Nanobody substitutions against the RCK C-terminal domain of YidE

The target is the RCK C-terminal domain of the putative transport protein YidE from Escherichia coli O127:H6: DTSLSTKGTDLRVERVVVTNENVLGKRIRDLHFKERYDVVISRLNRAGVELVASSDISLQFGDILNLVGRPSAIDAVANVLGN

The starting binder is a nanobody (VHH): EVQLVESGGGLVQPGRSLTLSCAASGSGFERDIMGWYRQAPGKQRELVAAIVDTHIIQADSVKGRFTISRDNAKNSIYLQMNSLRPEDTALYYCARITLSGEIRDYWGQGTQVTVSS

Modelled complex:
């Protein structure tokens, strides 16, 4: 769901919870979301604290990520992060 | 209240350059997502480029030709448009997405860019 969307051509922002075991412990840079999907993680909330999503941060179960990108790319990344 | 004012549009010949500016009001500018959208007659509005923190997302059609930048001291973003083509003709909008609390979007009124011989 996006506030800027016009039939899927706009930028979308979505909050996604990290639950996929396959990404736990990986650094954001090692997921290659920008390169593969043109999706950016803008903020990370961990245990109620908002952090800058630097490329060196390793994902933990329950991290809430703000994903920014095109609708279809966001959906693809959301599937990678959780289920 | 957030307000966005675009400027810099005009009529230019193909192959030439323009720089668009967007001045934003309100607090939190440096933490917000800022971007440029465009809408050509008879077409849907489309994303041209956006800045998310230090990352840039841009349309494939403008890669290598357009550059978005941000000046936090002036609460402004810019769009440098090089090698303009007739298909770049559109009304260009500045957009701001605030992420504090609810996600909300704000739009300027737009500045017209016309690329024509």
């Amino acid at each position: 769901d996006t506030s800027l969307s016009t039939k899927g051509t706009d930028l979308r922002v979505e909050r996604v919870v990290v639950t996929n075991e396959n990404v736990l412990g990986k650094r954001i840079r090692d997921l290659h979301f920008k390169e593969r999907y043109d999706v950016v993680i803008s903020r990370l909330n961990r245990a109620g604290v908002e952090l800058v999503a630097s490329s060196d941060i390793s994902l933990q179960f329950g991290d809430i990520l703000n994903l920014v990108g095109r609708p279809s790319a966001i959906d693809a990344v959301a599937n990678v992060l959780g289920n | 209240e957030v307000q966005l004012v675009e400027s810099g549009g005009g009529l230019v010949q193909p192959g030439r350059s323009l720089t668009l500016s967007c001045a934003a009001s309100g607090s939190g500018f440096e933490r917000d997502i800022m971007g440029w959208y465009r809408q050509a007659p008879g077409k849907q509005r489309e994303l041209v480029a956006a800045i998310v923190d230090t990352h840039i997302i841009q349309a494939d059609s403008v890669k290598g030709r357009f550059t978005i930048s941000r000046d936090n001291a002036k609460n402004s973003i810019y769009l440098q448009m090089n090698s303009l083509r007739p298909e770049d003709t559109a009304l260009y909008y500045c957009a701001r997405i605030t992420l504090s609390g609810e996600i909300r979007d704000y739009w300027g009124q737009g500045t017209q860019v016309t690329v024509s011989s």

The site considered here spans several target strands, where hydrophobic Val13, Val40 and Val68 lie among polar Ser42 and Asn66 and charged Arg15, Arg43 and Glu50. It also includes the N-terminal loop through Leu11, helix residue Lys34, and loop residues Asp38 and Arg70.

Every structure and outcome here reflects how a computational model sees the interface, and none comes from an experiment. Nanobody residues are numbered sequentially along the chain. Each candidate is made from the template, the best design so far. The first template is the starting nanobody, which cannot be placed reliably on the target.

1. With phenylalanine in place of Val52 and tyrosine in place of His55, both in the binder's CDR2 loop, predicted binding is unchanged. The larger aromatic side chains leave the nanobody without a dependable orientation, so no contacts can be assigned.

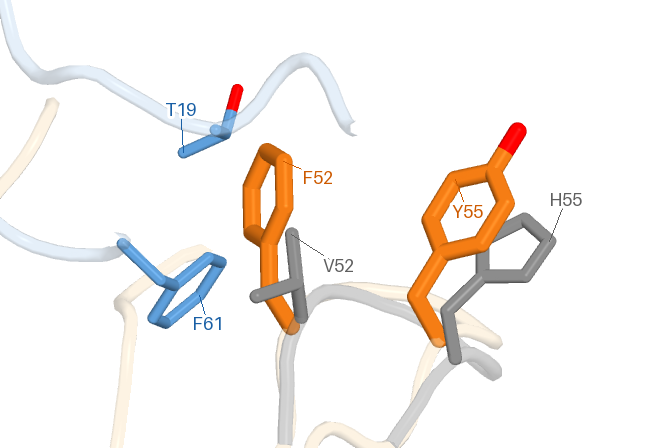
Phe52 and Tyr55 near target Thr19 and Phe61, with the old binder laid onto the new pose; old side chains are gray, new ones orange and target residues blue. These views use one predicted model apiece and draw its polar contacts as dashes; the text follows the consensus of the predictions, so the two can differ.

2. Lysine in place of Arg31 in CDR1, together with tyrosine in place of Asp105 in CDR3, leaves predicted affinity just as poor. One substitution keeps a positive charge and the other trades an acid for a ring, but the pose stays uncertain.

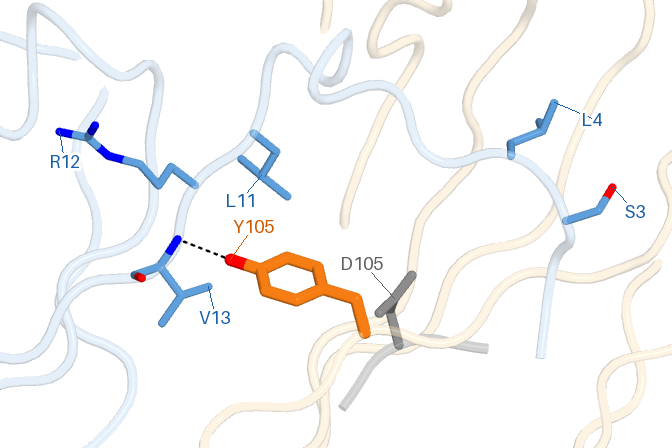
Tyrosine in place of Asp105, with target Ser3, Leu4, Leu11, Arg12 and Val13.

3. Glutamine in place of Asp105 makes no difference to predicted binding. Removing the charge while keeping a polar side chain is not enough to settle the nanobody on the target.

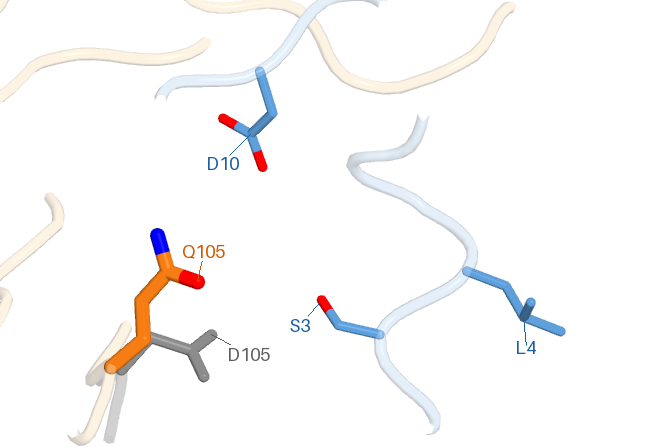
Glutamine in place of Asp105, beside target Ser3, Leu4 and Asp10.

4. The candidate with aspartate in place of Arg31 is expected to bind about as poorly as the template. The charge at this CDR1 position is reversed, yet neither version has a trustworthy pose.

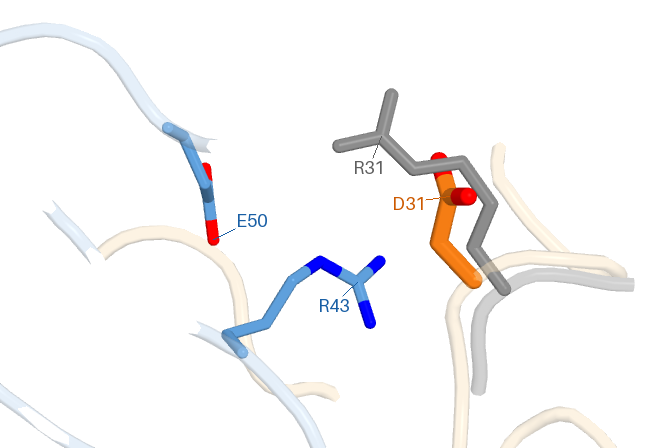
Aspartate in place of Arg31, near target Arg43 and Glu50.

5. With lysine in place of Arg31 and phenylalanine in place of Asp105, predicted affinity stays low. This candidate differs from candidate 2 only in lacking the ring hydroxyl, and its placement is equally unresolved.

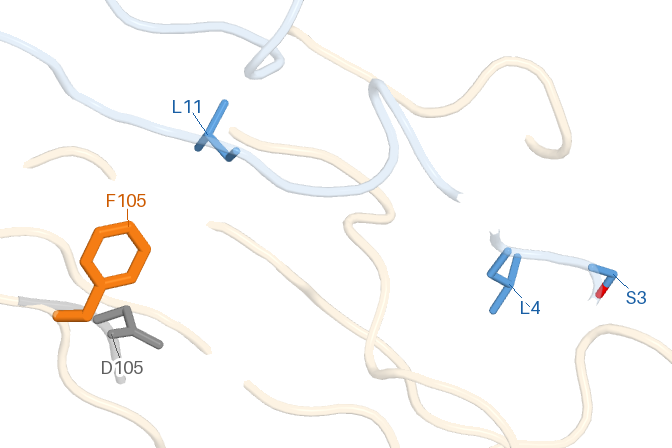
Phenylalanine in place of Asp105, with target Ser3, Leu4 and Leu11.

6. Methionine in place of His55 and glutamate in place of Gly101 leave predicted binding unchanged. A flexible hydrophobic group in CDR2 and an added acid in CDR3 together yield no credible interface.

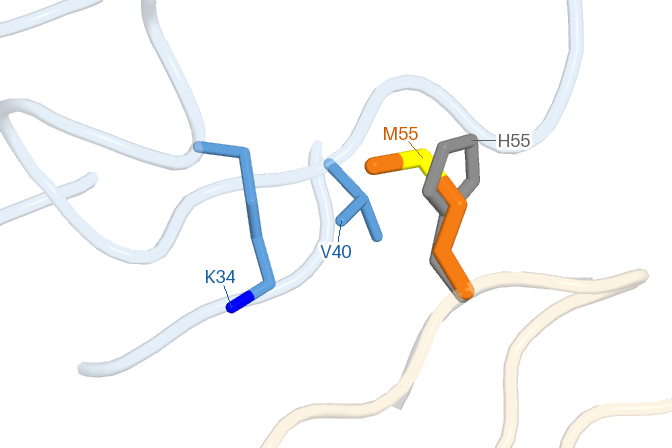
Methionine in place of His55, near target Lys34 and Val40.

7. Glutamate in place of Ile103 gives no gain in predicted affinity. This CDR3 position goes from hydrophobic to acidic, and there are still no reliable contacts to interpret.

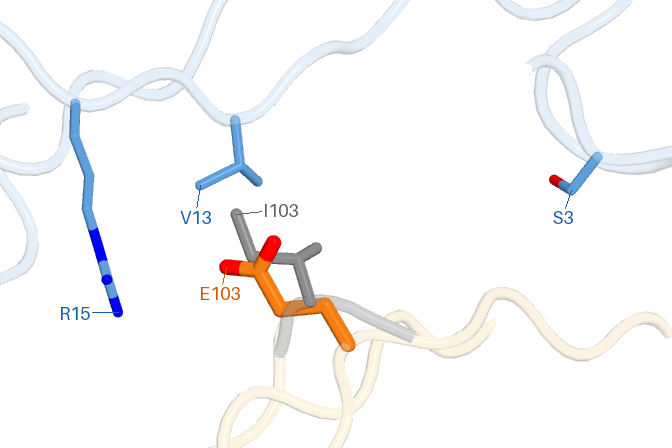
Glutamate in place of Ile103, with target Ser3, Val13 and Arg15.

8. With tyrosine in place of Ile97, the nanobody is expected to be an equally weak binder. Added aromatic bulk near the start of CDR3 leaves its orientation undetermined.

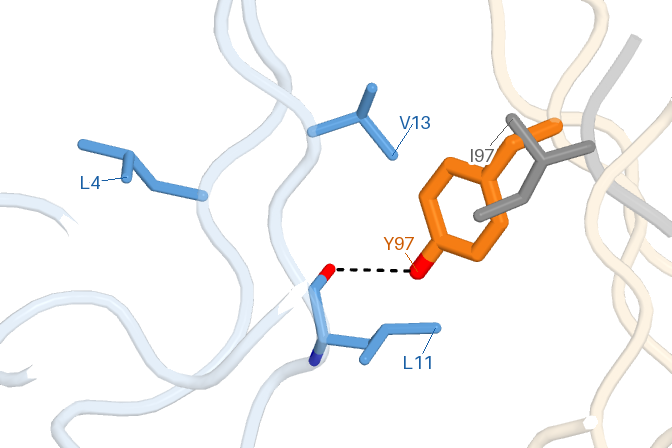
Tyrosine in place of Ile97, beside target Leu4, Leu11 and Val13.

9. Tyrosine in place of Gln58, serine in place of Thr98 and phenylalanine in place of Asp105 leave predicted binding as poor as before. These changes across CDR2 and CDR3 produce no settled pose, and the starting nanobody remains the template.

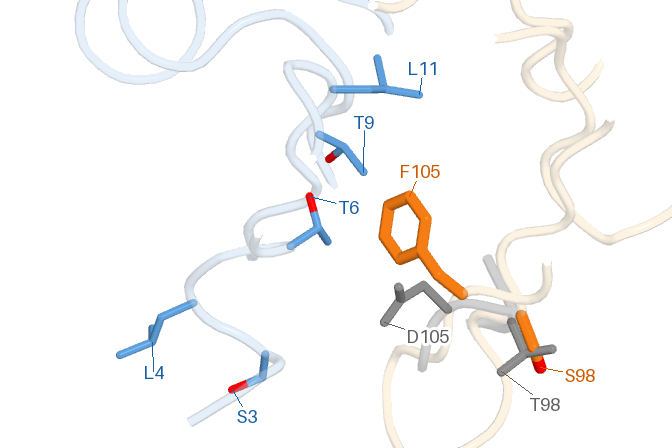
Phenylalanine in place of Asp105 and serine in place of Thr98, with target Ser3, Leu4, Thr6, Thr9 and Leu11.

10. With leucine in place of Asp105, predicted affinity rises sharply. The nanobody now has a defined pose, in which Leu105 forms a backbone-to-backbone hydrogen bond with target Leu4 and rests against target Thr6. Glutamine, tyrosine and phenylalanine offer the same backbone groups, so the difference presumably lies in the side chain. A medium-sized aliphatic group may fit the target's N-terminal loop better than a polar group or a ring, although the rings appear only alongside other substitutions. This candidate becomes the template.

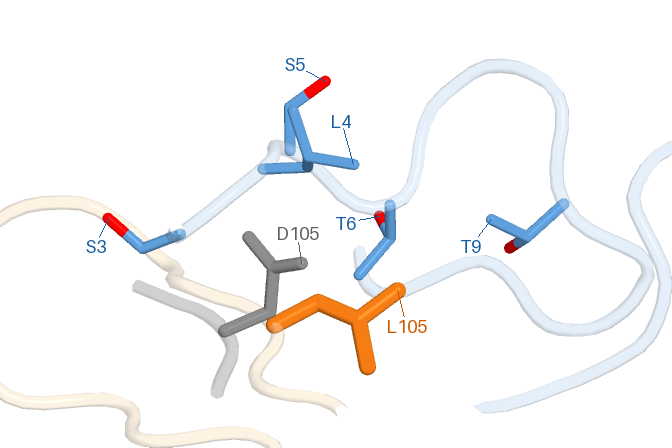
Leucine in place of Asp105, with target Ser3, Leu4, Ser5, Thr6 and Thr9.

11. Tyrosine in place of Ile103 and serine in place of Arg104 greatly reduce predicted binding. In the template's CDR3, Ile103 lies against target Val13 and Arg15, while Arg104 only grazes target Ser3 and Leu4. The candidate can no longer be placed reliably. A bulky phenol may fit poorly where isoleucine sits, but the loss of the arginine could also matter. Neither substitution is kept.

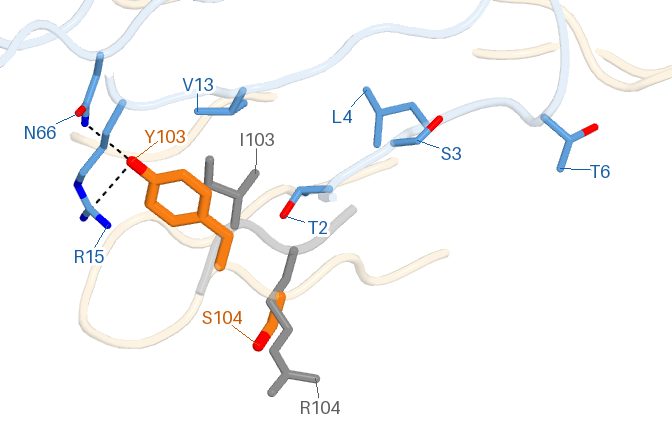
Tyrosine in place of Ile103 and serine in place of Arg104, with target Ser3, Leu4, Val13 and Arg15.

12. With leucine in place of Asp53, tyrosine in place of Gln58 and glutamate in place of Leu99, the candidate is expected to be a much stronger binder. In CDR3, Glu99 keeps the backbone hydrogen bond that Leu99 makes to target Arg15. It adds hydrogen bonds to target Ser42 and Asn66 and lies against target Arg43, forming a salt bridge. In CDR2, the salt bridge from Asp53 to that arginine disappears, and Leu53 merely brushes the target around Val40 to Ser42, Val52 and Ala53. Tyr58, like Gln58, hardly reaches target Arg70. Elsewhere, binder His55 gains contacts with target Lys34 and Asp38, while binder Val52, Ile56 and Ile57 lose theirs with target Ser42, Lys34 and Leu11, respectively. A carboxylate plausibly suits the polar, basic patch better than leucine does, but no candidate isolates its effect. All three substitutions enter the template.

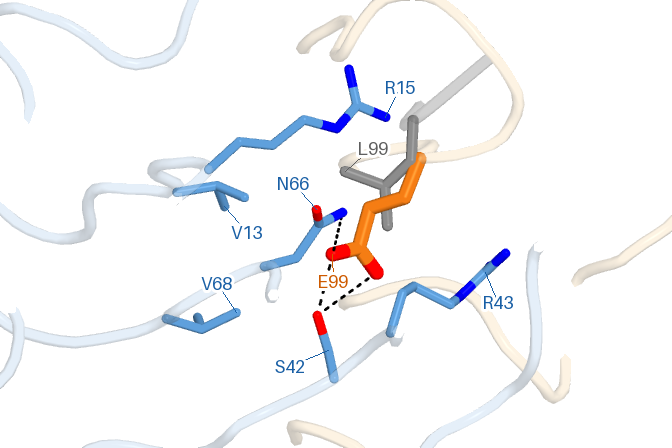
Glutamate in place of Leu99, with target Val13, Arg15, Ser42, Arg43, Asn66 and Val68.

13. With isoleucine in place of Val52 and glycine in place of Leu53, predicted affinity falls steeply. Binder Val52 sits against target Val40 and Val68, whereas Ile52 meets target Leu11 and Val68, and Gly53 makes no lasting contact. The pose shifts: framework Leu47 gives up its packing and backbone hydrogen bond with target Asp10 and meets Thr6, while binder His55 leaves target Lys34 for Thr2. Extra bulk at position 52, a more flexible backbone at 53, or both may unseat CDR2. The template is retained.

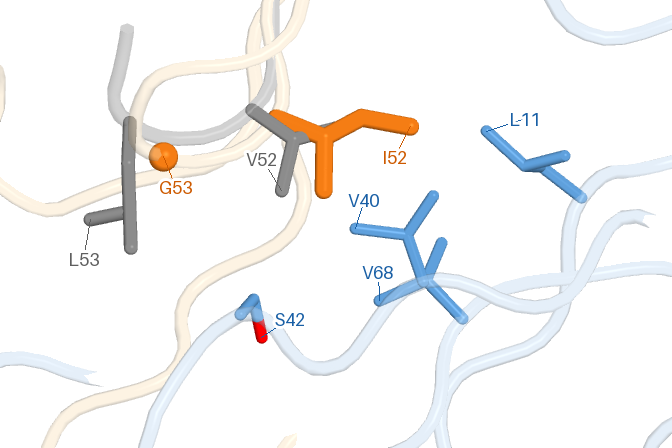
Isoleucine in place of Val52 and glycine in place of Leu53, with the old binder laid onto the new pose near target Leu11, Val40, Ser42 and Val68.

14. Methionine in place of Val52, phenylalanine in place of Ile97 and glutamate in place of Gly101 are expected to make a much weaker binder. Met52 still touches target Val40 and Val68 and also reaches Ser42. Phe97 keeps the isoleucine's contact with target Val13 but exchanges Thr6 for Leu11, and Glu101 preserves the backbone hydrogen bond to target Arg15. These local contacts do not explain the decline. The pose moves, however, and binder Leu47 again leaves target Asp10, this time for Thr9, which suggests that the larger side chains together disturb the fit. None is carried forward.

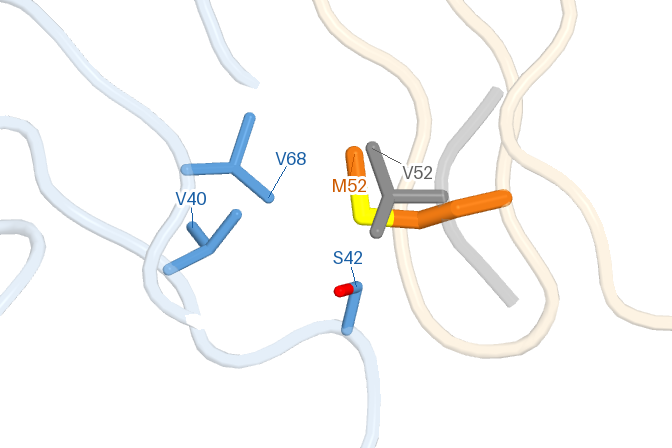
Methionine in place of Val52, with the old binder laid onto the new pose near target Val40, Ser42 and Val68.

15. With glutamine in place of His55 and threonine in place of Ile56, predicted binding is improved. Gln55 keeps the histidine's packing against target Val40 but loses its contact with Lys34 and its hydrogen bond to Asp38. Where Ile56 only skims target Asp38, Thr56 makes a backbone hydrogen bond to target Lys34, and binder Val52 regains contact with target Ser42. The polar pair may let CDR2 settle more comfortably, though their contributions cannot be separated. Both are kept.

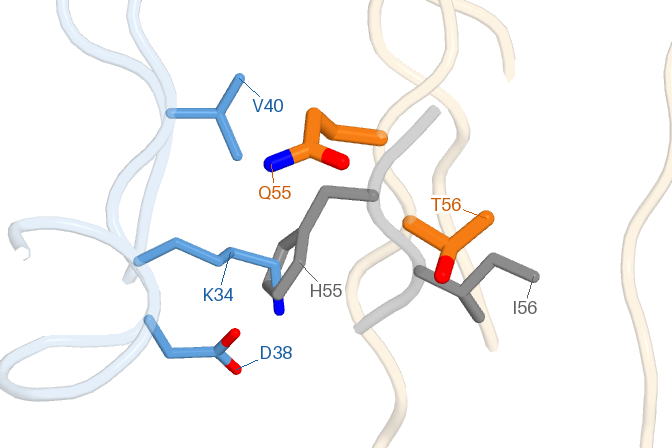
Glutamine in place of His55 and threonine in place of Ile56, with target Lys34, Asp38 and Val40.

Candidate 15 is the best design overall, carrying Leu53, Gln55, Thr56, Tyr58, Glu99 and Leu105. Its interface is confidently modelled, and its predicted binding is greatly improved over the start: EVQLVESGGGLVQPGRSLTLSCAASGSGFERDIMGWYRQAPGKQRELVAAIVLTQTIYADSVKGRFTISRDNAKNSIYLQMNSLRPEDTALYYCARITESGEIRLYWGQGTQVTVSS

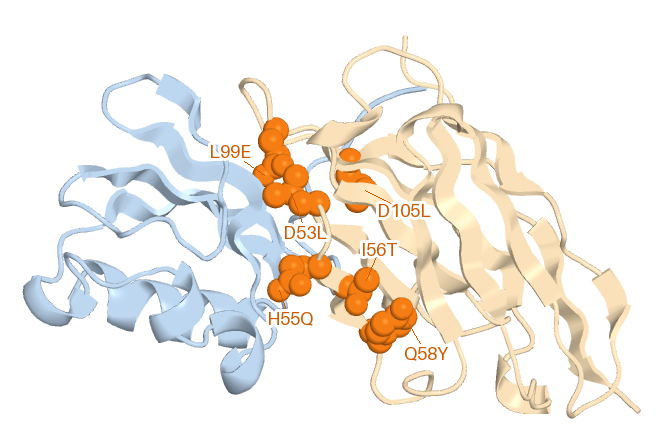
The final complex, with the target pale blue, the binder pale orange and the side chains that differ from the start as orange spheres.

For this target, the predictions favor a CDR3 with aliphatic side chains around one well-placed acid. Leu105 follows the target's N-terminal loop, Ile97 and Ile103 cover target Val13, and Glu99 engages target Ser42, Arg43 and Asn66, while positions 99 and 101 make backbone hydrogen bonds to target Arg15. Only leucine at 105 is shown to help on its own.

In CDR2, the favored design sets compact, hydrophobic Val52 and Ile57 against target Val40 and Val68, with neutral polar residues at 55 and 56. In CDR1, Arg31 and Asp32 form salt bridges with target Glu50 and Arg43, respectively, and framework Leu47 rests on target Asp10 and Leu11.

The predictions argue against aspartate or glutamine at binder position 105 and give no support to aromatic rings there. They also disfavor tyrosine at 103 paired with serine at 104, and enlarging position 52 together with either glycine at 53 or added bulk at 97 and 101.